The target was an ESX-1 secretion-associated protein from Amycolatopsis.

Target sequence: MTYKIDGDLDAIMRQSQMISDTVTSLQGVSQRVTGAVVEGVSASSGRWADRLGEVEGNRHGAVTGRVAPAYQEGADGLRAGHATYSEADALAASEGAKADFGIAAQL

Starting minibinder sequence: SKDARKAFKKLFKDSNTALLLLLKKLIKLTSDDDDDDDDDVLVVVVVGGPDSDARKLMDELERDEEEVLKDLEEDDEEEEKKKKGKDDDDDDDA

Modelled complex:
């Protein structure tokens, strides 16, 4: 059944999906918290509010502008590699089928 | 207000914990793991070195958490001292 190296392809896709899901979670936590901090800091005053807003802005920027994109590119690369490998595998199977077709077509 | 500072202190601390856990998970998913060797098939993901960025961010999160929480606690303590002249360590629960 799974004729080929199905386990390896599944592992690649699973890793890529887990990375993407984790990146999405990371961005979601950061985005929700930043929204709450910005809203609360805007309704407050004092040095603590200014500092918290600055630190959260830096944290959010590092998450969404630096770390998340880097990991998403990694996950995208795994998906691209999986697609290329699947195409090569399908091509090899198709070539094998072509080698057989001449016999079947006579029947 | 004092209640707002307590709420944001907890929010920042809890979100930092969540972000640190997610960053650790990303590093584990993409590193060439020496420990739980799952030498299966996958070649290490080598895209620009994102593990280094994640580790830097984790260090920054821990340092910033300590500094922000310390500043928030100092402001609370100064206000309480000025008002009542006592030191109150209000950690808890409730």
């Amino acid at each position: 059944m799974t004729y080929k190296i199905d386990g390896d392809l599944d592992a690649i896709m699973r890793q890529s999906q887990m990375i993407s899901d984790t990146v999405t979670s990371l961005q979601g936590v950061s985005q929700r918290v930043t929204g709450a901090v910005v809203e609360g800091v805007s309704a407050s005053s004092g040095r603590w509010a200014d500092r918290l807003g600055e630190v959260e802005g830096n944290r959010h920027g590092a998450v969404t502008g630096r770390v998340a994109p880097a990991y998403q590119e990694g996950a995208d690369g795994l998906r691209a590699g999986h697609a290329t490998y699947s195409e090569a595998d399908a091509l090899a199977a198709s070539e094998g089928a072509k080698a057989d077709f001449g016999i079947a077509a006579q029947l | 207000s004092k209640d707002a500072r307590k709420a944001f202190k907890k929010l920042f601390k809890d979100s930092n914990t969540a972000l640190l856990l997610l960053l650790k998970k990303l590093i584990k998913l993409t590193s060439d793991d020496d420990d739980d060797d799952d030498d299966d098939v996958l070649v290490v993901v080598v895209v620009g070195g994102p593990d280094s960025d994640a580790r830097k961010l984790m260090d920054e999160l821990e340092r910033d958490e300590e500094e922000v929480l310390k500043d928030l606690e100092e402001d609370d303590e100064e206000e309480e001292k000025k008002k009542k002249g006592k030191d109150d360590d209000d950690d808890d629960d409730a």

All structures and binding outcomes described here were predicted by computation, and none was measured.

Round 1 introduced F8M+L29I+L61M, which came out ahead of the starting design in the prediction. In the binder's first helix, Met8 kept the old phenylalanine's contacts with target Gly40, Trp48 and Leu52 but let go of Val37, while binder Leu11 shifted from target Val33 to Ala36 and Val37. Ile29 retained a backbone hydrogen bond to target Gln15 and now rested against that residue as well as Met18 and Ile19. In the second helix, Met61 lay against target Arg59 as leucine had, and binder Glu60 lost its salt bridge to Arg66. Better-fitting nonpolar side chains may explain the gain, though no single substitution could be credited. All three were carried forward.

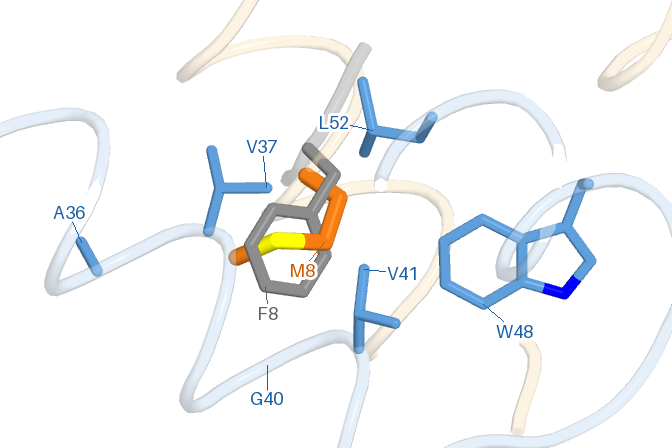
F8M near target Val37, Gly40, Trp48 and Leu52, with the old side chain gray, the new one orange and target residues blue. The close-ups each come from a single predicted structure, whose polar contacts are dashed; a bond that most other predictions lack is treated as absent in the text.

Round 2 tried L26T+V46S+M61E and fell far behind the best design so far in the prediction. The model could not place this binder reliably, so only the old contacts offered clues. Binder Leu26 had filled a largely nonpolar patch formed by target Ile19, Thr22, Val23 and Tyr71, which the smaller, more polar threonine would probably cover poorly. Met61 had lain against target Arg59, and Val46 had no stable partner. The substitutions were dropped, with the blame unresolved.

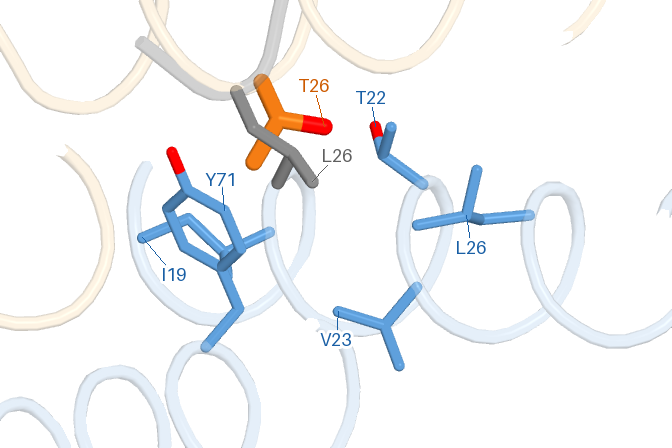
L26T with target Ile19, Thr22, Val23, Leu26 and Tyr71.

With V47F+P50A, round 3 was more likely to bind, by the model, than the best design so far. Val47, in the binder's second helix, had made no lasting contact, whereas phenylalanine reached target Ile19, Tyr71, Gly74 and Leu78. Binder Val46 also settled against Gly74. Ala50 kept proline's contacts with target Ala70 and Tyr71. The ring's burial of unused hydrophobic surface was the likeliest explanation, although alanine may also have suited the helix better. Both substitutions were kept.

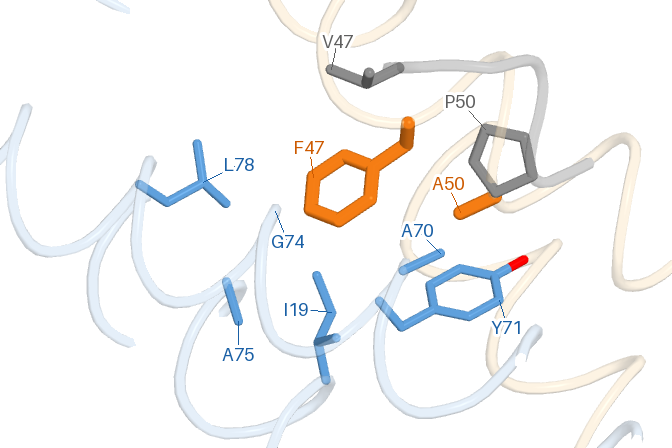
V47F+P50A with target Ile19, Ala70, Tyr71, Gly74 and Leu78, the old binder overlaid on the new pose.

Round 4, F12I+K25R+L26I, finished level with the best design so far in the prediction. Binder Phe12 had covered target Leu52, Val55 and Arg59, while isoleucine only grazed Leu52 and Arg59. Arg25 likewise had less contact with target Thr22 than lysine had. Ile26, however, preserved leucine's contacts with target Ile19, Thr22 and Tyr71, suggesting that this patch accepted another hydrophobic side chain of the same size. The set was not adopted.

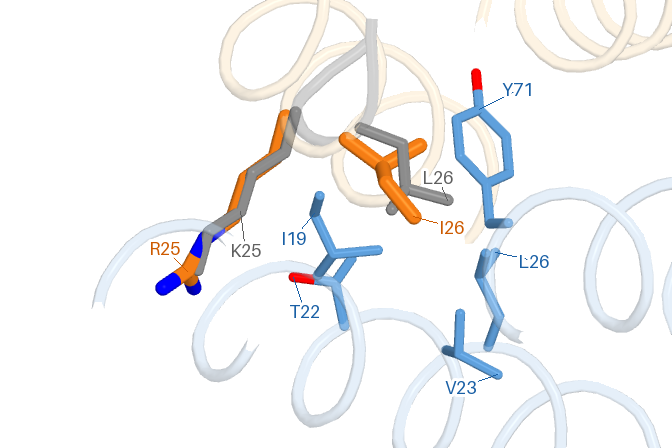
L26I and K25R with target Ile19, Thr22, Val23, Leu26 and Tyr71.

In round 5, I27M left the predicted likelihood of binding about the same. Both side chains merely brushed target Tyr71 from the binder's first helix, and binder Thr30 lost contact with target Ile19. Position 27 seemed too peripheral for methionine's length to help, and isoleucine stayed.

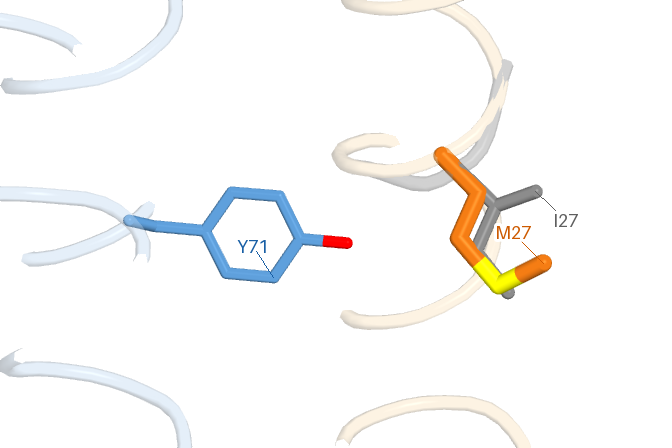
I27M beside target Tyr71.

Round 6 made A4L, and the model rated it even with the best design so far. Near the binder's N-terminus, alanine had skimmed target Ser44 and Trp48. Leucine leaned on Ala43 instead, and binder Met8 reached target Val37. These additions at the end of the interface apparently counted for little, and Ala4 remained.

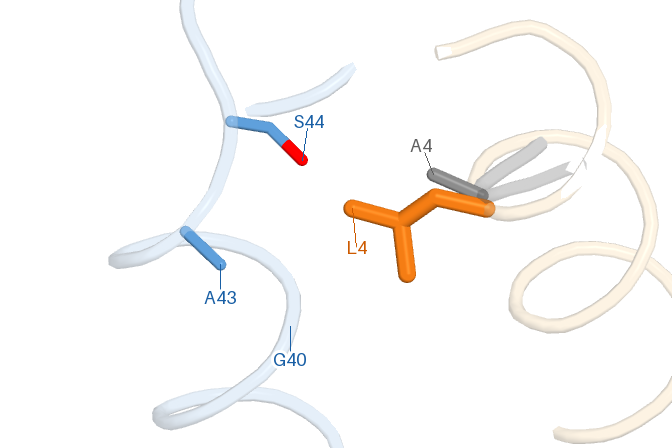
A4L with target Gly40, Ala43 and Ser44.

D75E, in round 7, came out ahead in the prediction. Aspartate and glutamate both lay against target Trp48 from the binder's second helix. Glutamate's extra methylene might fit the indole ring better, and glutamate generally favors helices more than aspartate does, but the contacts themselves did not explain the gain. Glu75 joined the best design so far.

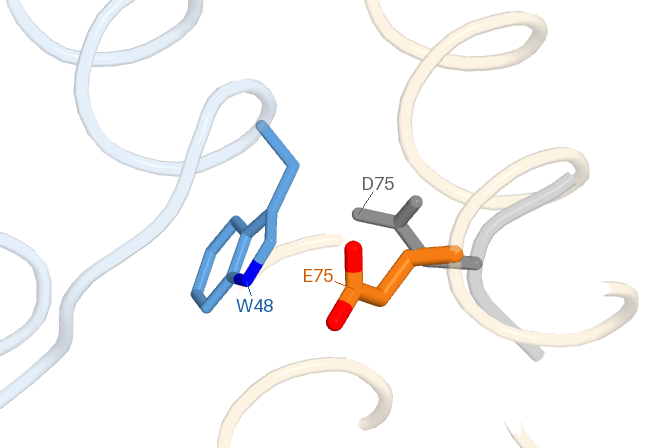
D75E beside target Trp48.

Round 8 tested V43Y, which was about as likely to bind, by the model, as the best design so far. Valine, in the binder's second helix, had hardly reached target Gln15. Tyrosine hydrogen-bonded to it and lay against both Gln15 and Leu78, while binder Leu11 regained target Val33. However, binder Ile29 lost its backbone hydrogen bond to Gln15, so one bond may simply have replaced another. Val43 was retained.

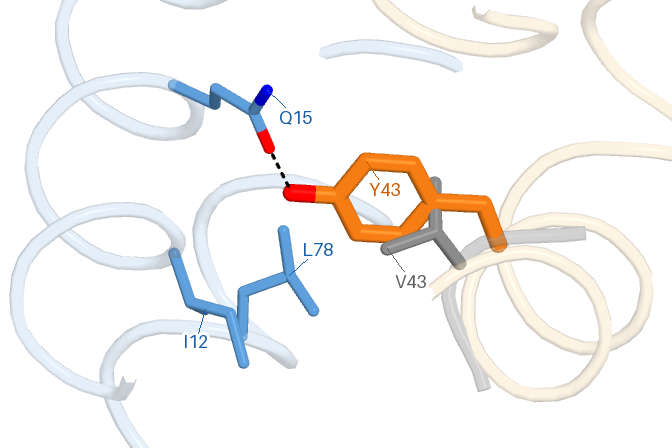
V43Y with target Ile12, Gln15 and Leu78.

The prediction hardly moved for D39I+L42E in round 9. Position 39 sat in the binder's connecting loop and position 42 in its second helix, and neither had a consistent target partner before or after. That probably explained why exchanging charged and hydrophobic side chains mattered so little. Neither substitution was kept.

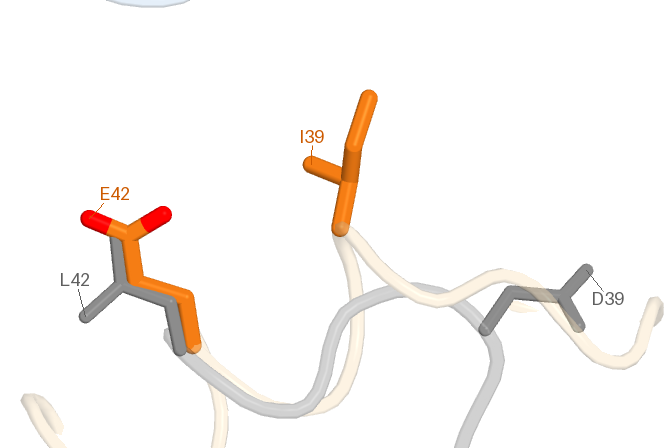
D39I+L42E, the old binder overlaid on the new pose, with no target residue near enough to draw.

Round 10 combined A18E+V43Y+E74K and tied with the best design so far in the prediction. Binder Glu18 lay against target Val29, which alanine had only brushed, while Lys74 gave up glutamate's faint contact with target Arg47. Tyr43 again met target Gln15 and Leu78 and hydrogen-bonded to Gln15, and again binder Ile29 lost its own bond there. The repetition supported the idea of an even trade, and the variant was set aside.

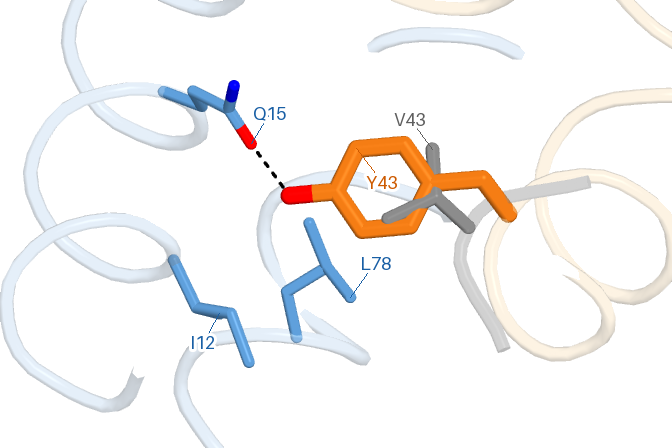
V43Y with target Ile12, Gln15 and Leu78.

For T17A+D33L in round 11, the model saw no real change. Binder position 17, in the first helix, had no steady partner as either residue. In the loop, Leu33 reached target Gln15, which aspartate had not. Meanwhile binder Ile29 lost its hydrogen bond to Gln15 and binder Thr30 lost target Ile19, plausibly cancelling any benefit. The pair was not carried forward.

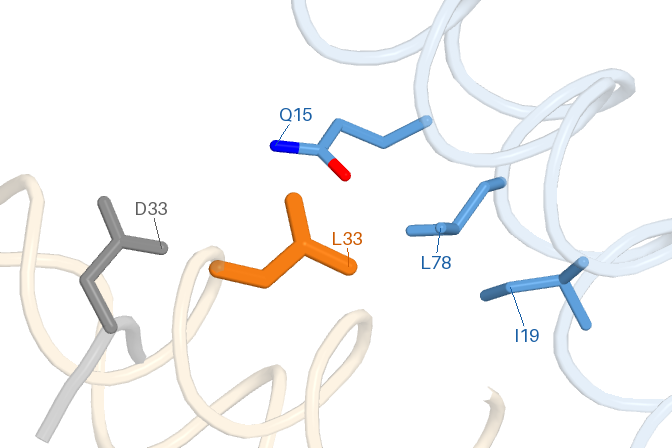
D33L with target Gln15, Ile19 and Leu78, the old binder overlaid on the new pose.

Round 12, S15G+D38K+E66K, came out neither ahead nor behind in the prediction. Binder Ser15 had touched target Val33 and hydrogen-bonded to Arg59, whereas glycine scarcely met either. The backbone of binder Phe12 picked up a hydrogen bond to Arg59, perhaps compensating, although binder Glu67 lost a salt bridge to target Arg51. The charge reversals, in the loop and second helix, involved no lasting target contacts. None of the three was adopted.

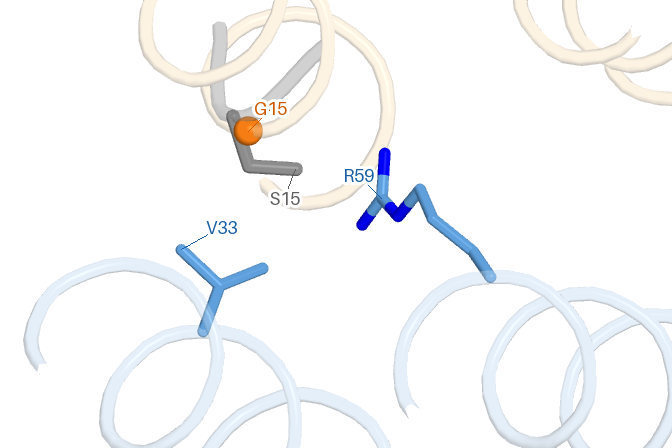
S15G with target Val33 and Arg59.

L19F+L26R made round 13 less likely to bind, by the model, than the best design so far. Binder Phe19 kept leucine's contacts with target Leu26, Val29, Ser30 and Arg59 and added Val63. Binder Arg26 still reached target Ile19 and Tyr71 but lost Thr22. Nearby, binder Lys25 also lost Thr22, and binder Ile29 and Thr30 both lost Ile19. A long, charged side chain in the hydrophobic patch probably loosened this end of the helix, though the bulkier Phe19 could have contributed. Both leucines stayed.

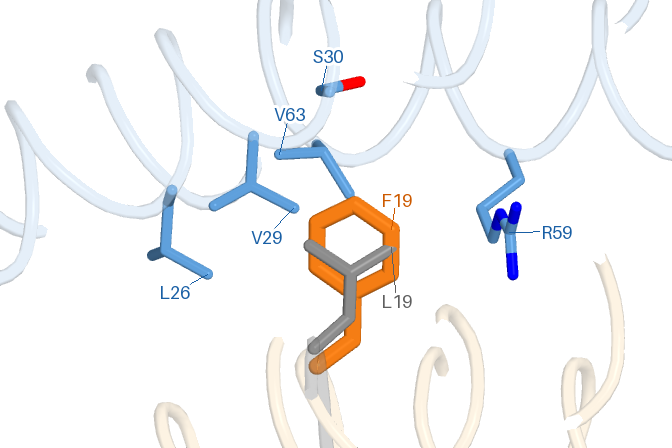
L19F with target Leu26, Val29, Ser30, Arg59 and Val63.

Round 14 brought L26E+V68A+E75V, which landed far behind in the prediction and yielded no trustworthy model of the complex. Binder Leu26 had covered target Ile19, Thr22 and Tyr71, where burying a carboxylate would be costly. Val68 had rested on target Leu52 and Val55, which alanine would reach less well, and valine replaced the helpful Glu75 beside target Trp48. Any of the three could have hurt, but every variant with a polar or charged residue at binder position 26 had now fallen behind. The set was discarded.

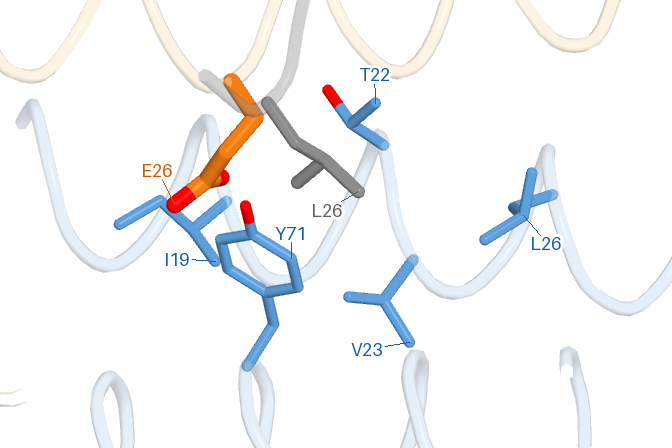
L26E with target Ile19, Thr22, Val23, Leu26 and Tyr71, the variant overlaid on the earlier design's pose.

In round 15, D51R stayed on a par with the best design so far in the prediction. Binder Asp51, in the second helix, had hydrogen-bonded to target Tyr71, which arginine only skimmed. Binder Ala54 also lost Tyr71, while binder Leu26 gained target Val23. The hydrogen bond therefore looked dispensable, but with no gain, aspartate remained.

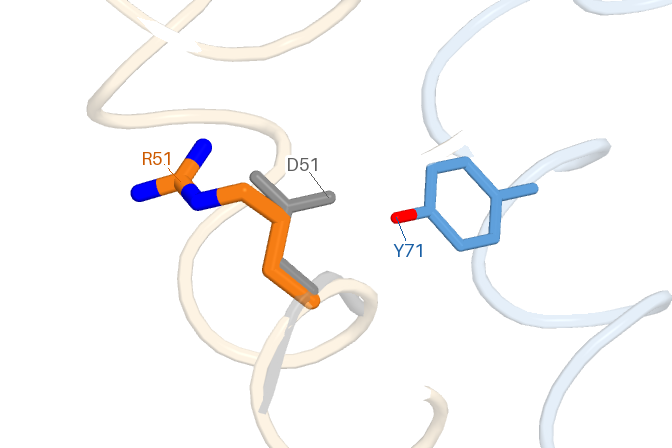
D51R beside target Tyr71.

Round 16 substituted F12L+K86A, with little effect on predicted binding. Of phenylalanine's target partners Leu52, Val55 and Arg59, binder Leu12 kept only Leu52. Binder Leu22 gained target Val29 and binder Val68 gained Arg51, while position 86 stayed off the interface. Together with round 4, this suggested that position 12 needed no aromatic ring and tolerated smaller hydrophobic residues. The best design so far was unchanged.

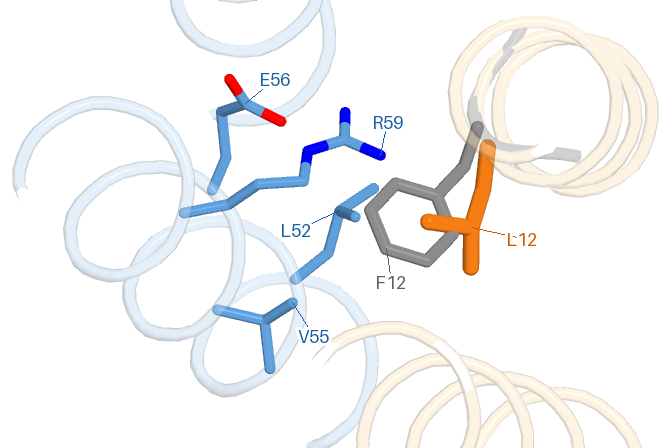
F12L with target Leu52, Val55, Glu56 and Arg59.

R5L+I29N+V68I came out behind in the prediction in round 17. Binder Leu5 touched target Trp48 as arginine had. Asn29 kept the backbone hydrogen bond to target Gln15 and the contact with Met18, but lost Ile19. Ile68 added target Arg51 to valine's Leu52 and Val55, while neighboring binder Asp71 drew back from Trp48 and Arg51. Poorer hydrophobic cover of Ile19 or crowding by Ile68 could each explain the decline, and the substitutions were dropped.

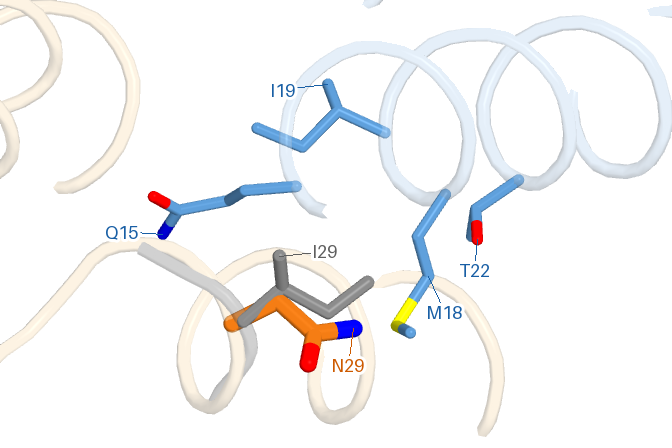
I29N with target Gln15, Met18, Ile19 and Thr22.

Round 18, T30S+K84A, matched the best design so far in the prediction. At the end of the binder's first helix, Thr30 had rested against target Ile19 and Tyr71, while serine made only glancing contact with them and with Gln15. Position 84 had no stable partner either way. Threonine's methyl group seemed to contribute little, and neither substitution was retained.

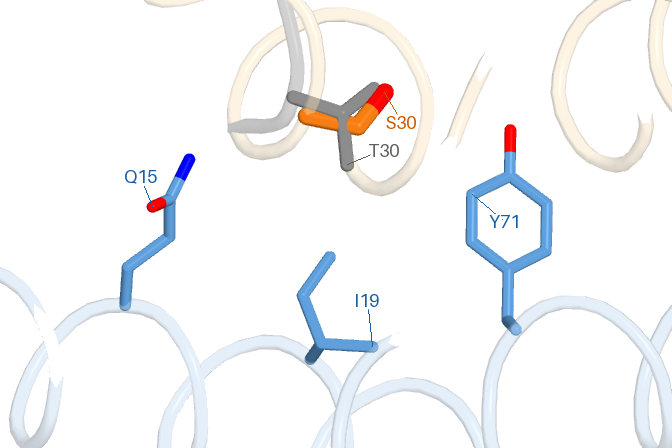
T30S with target Gln15, Ile19 and Tyr71.

With M8P+L11F+I29E, round 19 was less likely to bind, by the model, than the best design so far. Binder Pro8 kept target Trp48 but lost Gly40 and Leu52, and proline may also have distorted the helix. Binder Arg5 and Asp71 both lost Trp48. Phe11 added target Val33 to leucine's Ala36 and Val37. Glu29 kept its backbone bond to target Gln15 and gained a hydrogen bond to Thr22, yet, like asparagine, it lost Ile19. The new contacts apparently did not repay the hydrophobic ones lost at both ends of the helix, and the variant was not kept.

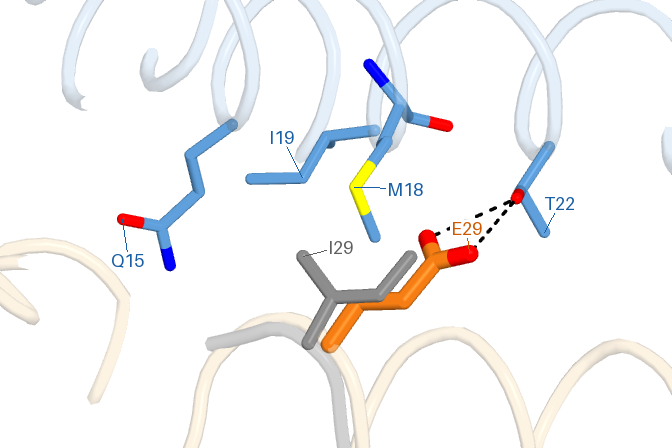
I29E with target Gln15, Met18, Ile19 and Thr22.

The overall best was the design from round 7, carrying F8M+L29I+V47F+P50A+L61M+D75E. It came out far ahead of the starting design in the prediction, with a confidently modelled interface.

Final sequence: SKDARKAMKKLFKDSNTALLLLLKKLIKITSDDDDDDDDDVLVVVVFGGADSDARKLMDEMERDEEEVLKDLEEEDEEEEKKKKGKDDDDDDDA

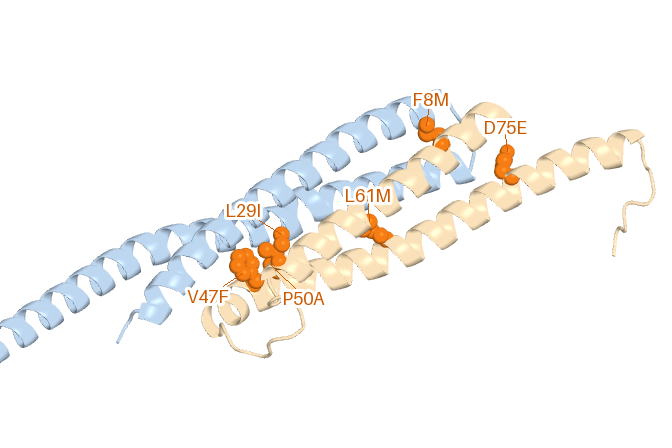
The whole final complex, with the target pale blue, the binder pale orange and side chains that differ from the start as orange spheres.

For this target, the predictions favored two binder helices with hydrophobic cover over two main patches. Around target Ile19 and Tyr71, they favored leucine or isoleucine at binder position 26, isoleucine at 29, and phenylalanine at 47, reaching toward target Gly74 and Leu78, with alanine at 50. Around target Trp48, Leu52 and Val55, they favored methionine at binder position 8, a hydrophobic residue at 12, valine at 68 and glutamate at 75. Only Glu75 had its benefit shown in isolation. Between the patches, binder Leu11, Leu19, Leu22, Leu23, Leu57 and Met61 continued the nonpolar face. Binder Ser15 and Asn16 hydrogen-bonded to target Arg59, and Glu67 and Asp71 formed salt bridges with Arg51, although the Ser15 and Glu67 interactions could be lost with little predicted cost.

The predictions argued most consistently against polar or charged residues at binder positions 26 and 29, and more tentatively against proline at 8, all of which were tested alongside other substitutions. They gave no reward for extra contacts with target Gln15 that displaced an existing hydrogen bond, or for the substitutions tried away from the interface.